Nanobody mutations against a Lichenihabitans response regulator

The nanobody covers a surface formed by two helices and neighboring loops on a response regulator from Lichenihabitans, possibly a single domain of that protein. All structures and binding outcomes here come from computation, not measurement.

Target sequence: MDVRPTILVVDDEILLAEVACDIIDSAGMKAVFRRSIADALSYMAEHADNTVALFTDINLTSPMSGIELAVYVAEEWPHVAICVTSGISLDRPTRIPDKASFLTKPWRHEDILVFAETACGQPKAAG

Starting nanobody: EVQLVESGGGTVQPGGSLRLSCEVSGTGIKIVVVGWDRQAPGKQRELVATIREDDLINYADSVKGRFAISRDKDKNTVYLEMNNLKPEDTAVYYCDVLVFNLRTNKFYNSWGQGTQVTVSS

Predicted starting complex, target first:
Amino acid sequence: MDVRPTILVVDDEILLAEVACDIIDSAGMKAVFRRSIADALSYMAEHADNTVALFTDINLTSPMSGIELAVYVAEEWPHVAICVTSGISLDRPTRIPDKASFLTKPWRHEDILVFAETACGQPKAAG
Amino acid sequence: EVQLVESGGGTVQPGGSLRLSCEVSGTGIKIVVVGWDRQAPGKQRELVATIREDDLINYADSVKGRFAISRDKDKNTVYLEMNNLKPEDTAVYYCDVLVFNLRTNKFYNSWGQGTQVTVSS
């Protein structure tokens, strides 16, 4: 039984999502990939208890963007850490949840590792 | 299953107005979000406006102050009032919905065939 905490990766770019998932797996966490907001929300409706984080692109095919996905997840599952990524916007969007972090593409391997480790509540030395 | 019927597209001069309509119907579903996307030739699809079941509304920055989304719950219809139209608003506009299937407990999207809006002098 895989009891590792899950990070949900949402991106319609398969190759980038696979890289993010590989990094998450290498850090000892379970990565789950979804390509759409509907599939991501369906996953959360069933698996939220073991899902510690959402890593989502802004540009997704849906009547919602990744921003609205992040807002919806923050409202429905407040325990979930959130990171929003974009290849277009250079600045943090004003409408993402206050608790969410923002990463511009291309992101670095260490950016994902830091997010994943923080989301799992693996404290580093205080400060 | 959800069904979408779009109408209201056409050609107007700059500064003109159009009203798009999307009638949404279906049984055994909950409508979570209704939205309008647009896609101009050679460009990526862009979210224009959304209205959630709880009446929370969002607009793209490019249309704020010019477009208004609204809902008539009695007719199960969502409208996009487009005012002060500009050539850059020329695109195919799609009505999109995010629904929750009450039988399967799954979310899914559905969208229309699109309607052309052309702004030209």

Numbering runs sequentially along each chain, not by an antibody scheme. Mutations are always in the nanobody, and each candidate is compared with the working design, the best so far.

At the start, the nanobody's Phe107 in CDR3 rests on target Ala38 and Leu41, and its backbone hydrogen-bonds to Ser42. Nanobody Leu98 meets target Ala38 and Met64, while Arg52 in CDR2 forms a salt bridge with target Glu75.

1. Phenylalanine 100 to glutamine and phenylalanine 107 to tryptophan, both in CDR3, give a predicted loss. Neither side chain at 100 makes lasting contact. Trp107 keeps target Ala38 and Leu41 and reaches Tyr72, but the backbone hydrogen bond to Ser42 disappears, as does one from nanobody Asn58 to target Arg95. The extra ring surface may not repay those bonds.

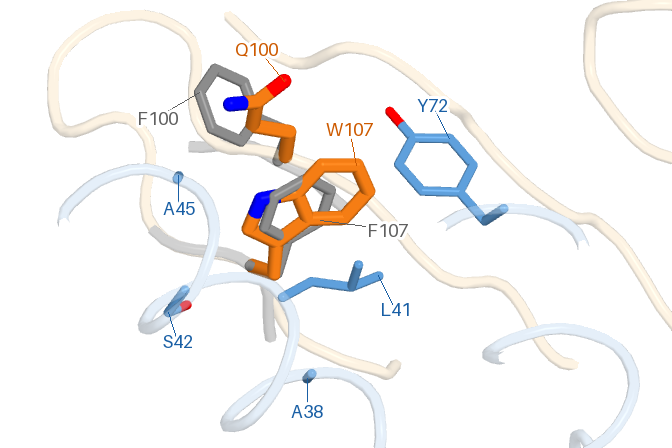
Phe107 to Trp and Phe100 to Gln near target Ala38, Leu41, Ser42 and Tyr72, with old side chains gray, new ones orange and target residues blue. These views use one predicted model apiece and draw its polar contacts as dashes; the text goes by what most predictions agree on, which may be fewer bonds.

2. With phenylalanine 107 to tryptophan and asparagine 109 to glutamate, the candidate underperforms in silico. The original Asn109, in CDR3, only grazes target Ala38, Ser62 and Pro63. The new complex has no reliable placement, so contacts cannot show which mutation is responsible.

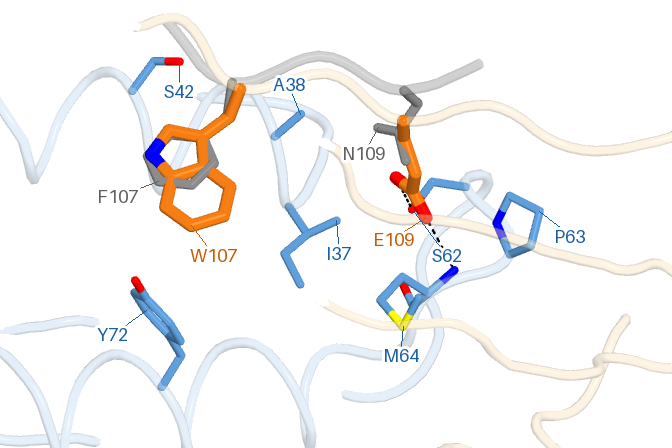
Phe107 to Trp and Asn109 to Glu, with target Ala38, Ser42, Ser62, Pro63 and Met64.

3. Tyrosine 108 to lysine and asparagine 109 to leucine bring a large predicted loss. Both original CDR3 residues lie lightly against the target near Ala38. One mutation trades a ring for a charge and the other removes a polar group, but the docking is too uncertain to explain the result.

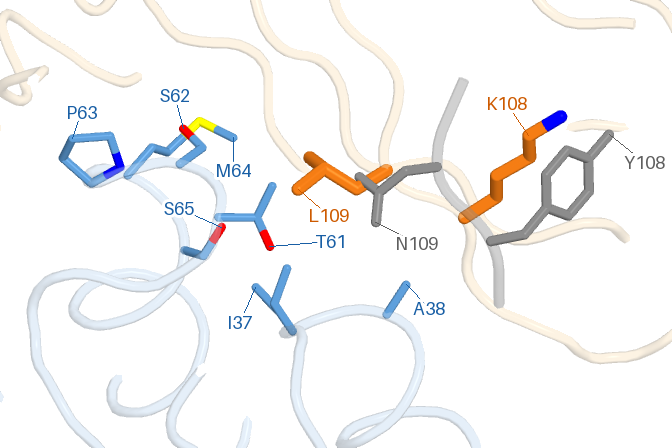
Asn109 to Leu and Tyr108 to Lys, with target Ala38, Ser62, Pro63 and Met64.

4. The candidate carrying arginine 52 to tryptophan and leucine 98 to alanine is predicted to bind much more weakly. No dependable pose emerges. Tryptophan cannot form the salt bridge to target Glu75, and alanine is probably too short to replace leucine against Ala38 and Met64. Either could matter.

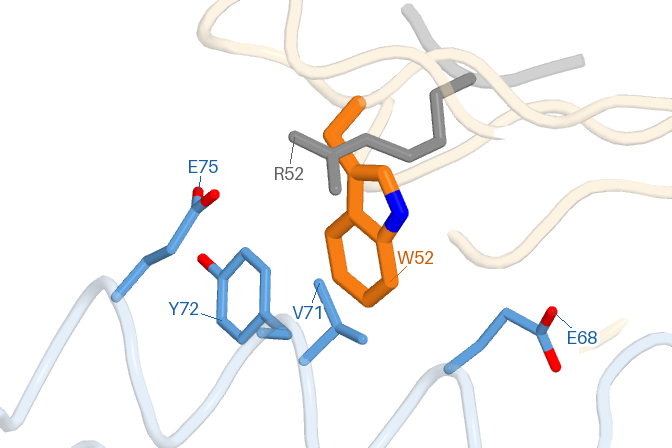
Arg52 to Trp, with target Glu68, Val71, Tyr72 and Glu75.

5. Aspartate 54 to serine, in CDR2, together with phenylalanine 107 to tryptophan underperforms badly in silico. Asp54 has no persistent target contact to lose, and the mutant's position is unresolved, leaving the cause open.

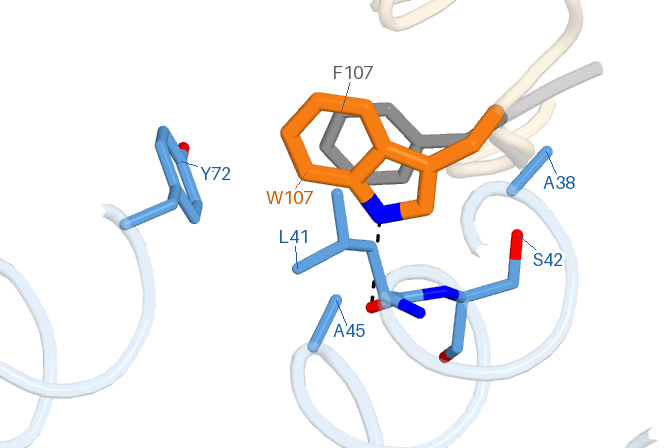
Phe107 to Trp, with target Ala38, Leu41, Ser42 and Tyr72.

6. Valine 34 to leucine, in CDR1, with phenylalanine 107 to tryptophan produces a large predicted loss. Val34 does not steadily engage the target. A longer side chain might disturb the nanobody's own packing, but no trustworthy pose supports that guess.

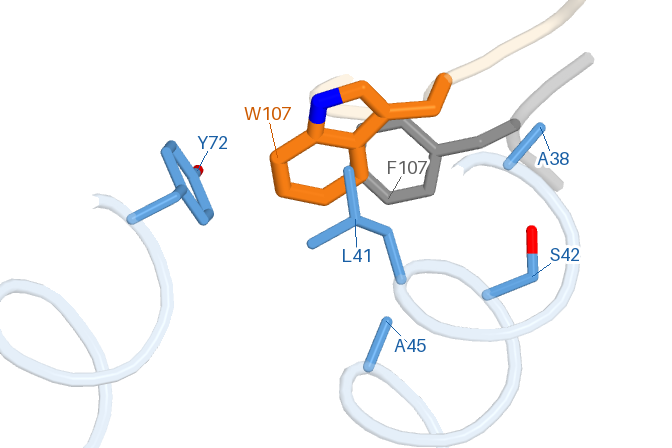
Phe107 to Trp beside target Ala38, Leu41, Ala45 and Tyr72.

7. Aspartate 54 to serine alone is predicted to bind more weakly. Neither residue keeps contact with the target, so the interface offers no direct explanation.

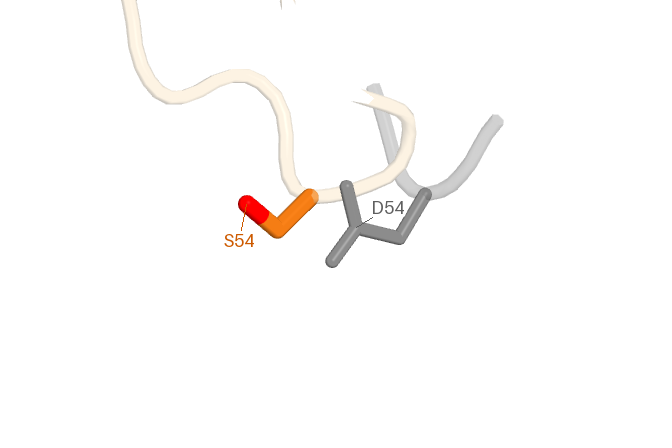
Asp54 to Ser, with no target residue near enough to draw.

8. Phenylalanine 107 to glutamine alone causes a large predicted loss. The phenyl ring covers target Ala38 and Leu41, and the mutant cannot be placed with confidence. A flexible, polar amide is probably a poor substitute on this hydrophobic patch.

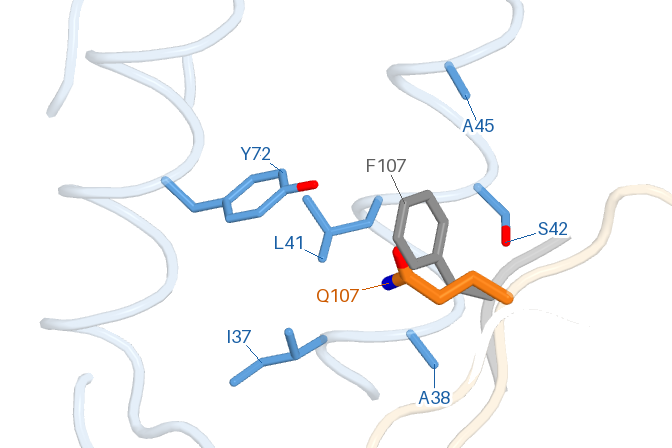
Phe107 to Gln, overlaid on the earlier design's pose, with target Ala38, Leu41, Ser42 and Tyr72.

9. With threonine 50 to tyrosine, in CDR2, and leucine 98 to phenylalanine, the candidate is predicted to bind far more weakly. Thr50 just brushes target Pro63, while Leu98 sits against Ala38 and Met64. The added rings may crowd this region, though no reliable pose is available to check.

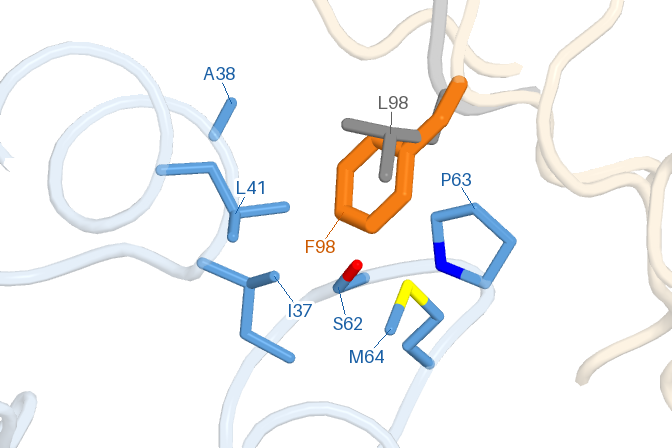
Leu98 to Phe, overlaid on the earlier design's pose, with target Ala38, Leu41, Pro63 and Met64.

10. Threonine 50 to lysine and aspartate 96 to glutamate, in CDR3, underperform by a wide margin in silico. Both original residues lie by target Pro63, Asp96 more closely. Longer charged side chains may be hard to fit there, but the arrangement is uncertain. The starting sequence remains the working design.

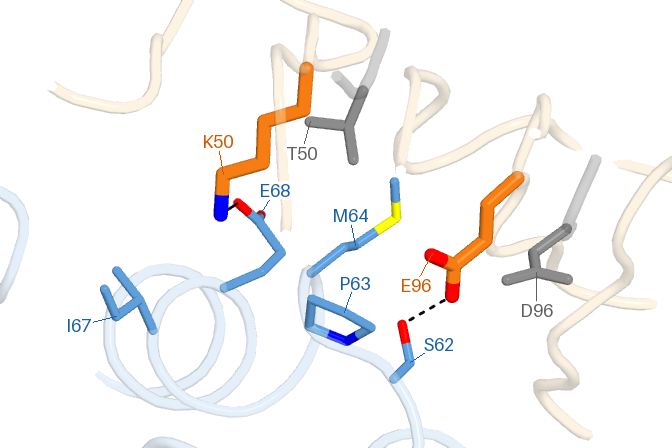
Thr50 to Lys and Asp96 to Glu, with target Ser62, Pro63, Met64 and Glu68.

11. Arginine 52 to phenylalanine and asparagine 109 to glutamate give a predicted gain. The pose shifts, and Phe52 gives up the salt bridge with target Glu75 to lie against Glu68 and Val71. Where Asn109 made only glancing contact, Glu109 rests on target Met64 and hydrogen-bonds to its backbone and to Ser62. Nanobody Thr50 also gains contact with target Glu68, and Leu98 with Ile37. Burying a ring and anchoring a carboxylate plausibly outweigh the salt bridge. Glu109 also appears in candidate 2, so credit stays with the pair, and both enter the working design.

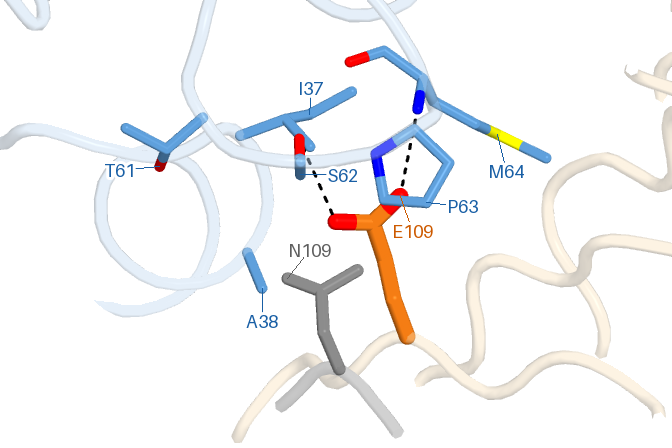
Asn109 to Glu, with target Ser62, Pro63 and Met64.

12. Threonine 50 to asparagine and leucine 56 to phenylalanine, both in CDR2, underperform in silico. Thr50 touches and hydrogen-bonds to target Glu68, whereas Asn50 bonds to the backbone of Pro63. Leu56 contacts target Val71, but Phe56 finds no lasting partner. As the pose moves, nanobody Phe52 leaves Val71 for Met64 and Leu98 loses Ile37. New contacts, including a hydrogen bond from nanobody Asn58 to target Glu68, apparently do not compensate.

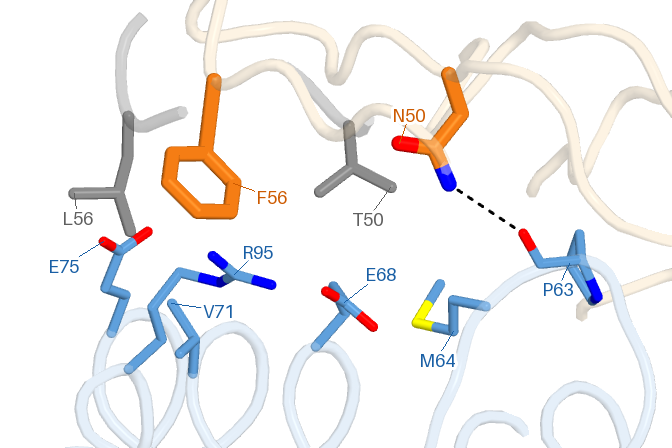
Thr50 to Asn and Leu56 to Phe, with target Pro63, Glu68, Val71 and Arg95.

13. Glutamate 53 to proline, in CDR2, is predicted to bind more tightly. Glu53 has no steady partner, but Pro53 settles against target Tyr72. Nanobody Val33 also reaches Tyr72 and Leu98 reaches Leu41, while Thr50 lets go of Glu68. Proline suits an aromatic face, and may also stiffen the loop and relieve repulsion near an acidic helix. It joins the working design.

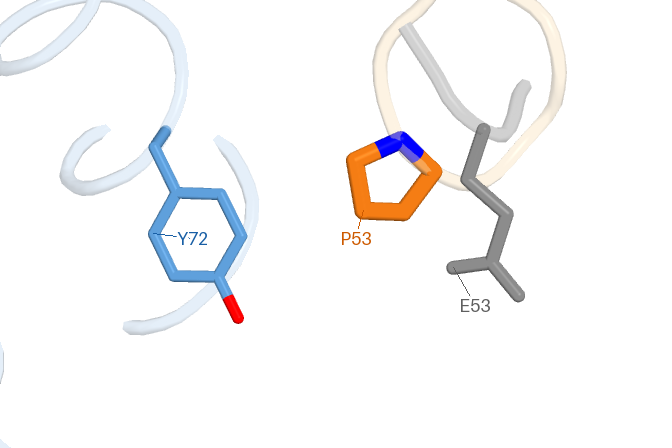
Glu53 to Pro, with target Tyr72.

14. Phenylalanine 100 to glutamine and phenylalanine 107 to tryptophan now outperform the working design in silico. Position 100 only skims target Ala45, before and after. Like Phe107 in this pose, Trp107 covers Ala38, Leu41 and Tyr72, and unlike in candidate 1, the backbone bond to Ser42 survives. Nanobody Leu47 gains target Met64 and Glu109 gains Pro63, while Val33 loses Tyr72. The intervening mutations may have made room for the larger ring, though neither new mutation is isolated. Both are kept.

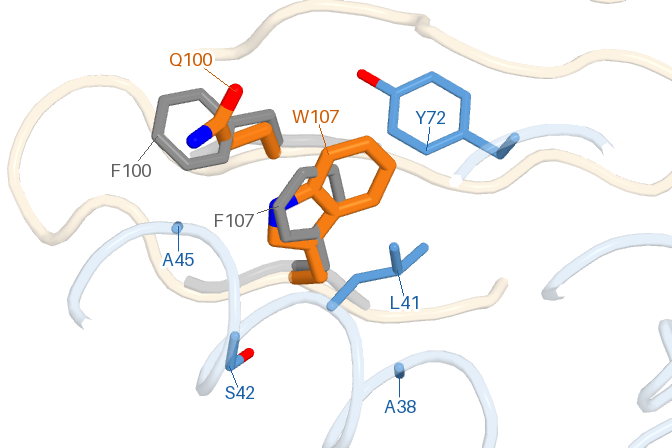
Phe107 to Trp and Phe100 to Gln, with target Ala38, Leu41, Ser42, Ala45 and Tyr72.

15. Leucine 98 to isoleucine and tyrosine 108 to glycine lead to a large predicted loss. Ile98 retains target Ile37 and Met64 and adds Leu41, and position 108 stays marginal at Ala38. Nanobody Trp107 gains target Ala45, while framework Asp37 loses Pro63. These contacts hardly explain the drop. Glycine may loosen CDR3, or isoleucine's branching may strain it.

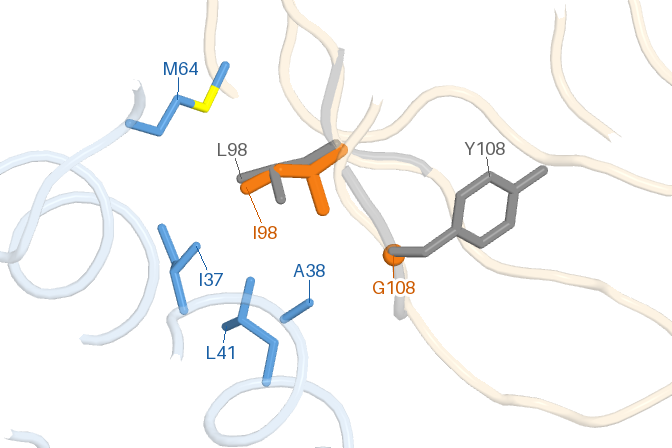
Leu98 to Ile and Tyr108 to Gly, with target Ile37, Ala38, Leu41 and Met64.

The best design is candidate 14, carrying Phe52, Pro53, Gln100, Trp107 and Glu109. It far outperforms the start in silico, with a confidently modelled interface.

Final nanobody: EVQLVESGGGTVQPGGSLRLSCEVSGTGIKIVVVGWDRQAPGKQRELVATIFPDDLINYADSVKGRFAISRDKDKNTVYLEMNNLKPEDTAVYYCDVLVQNLRTNKWYESWGQGTQVTVSS

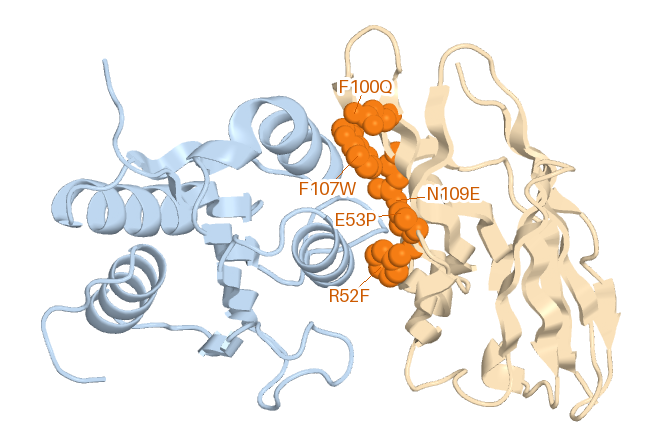
The final complex, with the target pale blue, the nanobody pale orange and side chains that differ from the start as orange spheres.

The predictions favor nonpolar cover on the target's helices: an aromatic at nanobody position 107 over Ala38, Leu41 and Tyr72, with its backbone bond to Ser42 intact, phenylalanine at 52 against Glu68 and Val71, and proline at 53 on Tyr72. At the target's Pro63 and Met64 loop, they favor glutamate at 109 as a hydrogen-bond acceptor, paired with Phe52, and leucine at 98 spanning Ile37 and Met64. Nanobody Asp96 and framework Asp37, Arg45, Leu47 and Trp111 also surround this loop.

The predictions disfavor glutamine at 107 and serine at 54, even though the nanobody's Asp54 ends up near the like charge of target Glu75. Replacements at 50, 98 and 108 also fare poorly in silico, but only paired mutations test them. Tryptophan at 107 is favored only once Phe52, Pro53 and Glu109 are present, so a mutation's predicted value depends on the design that receives it.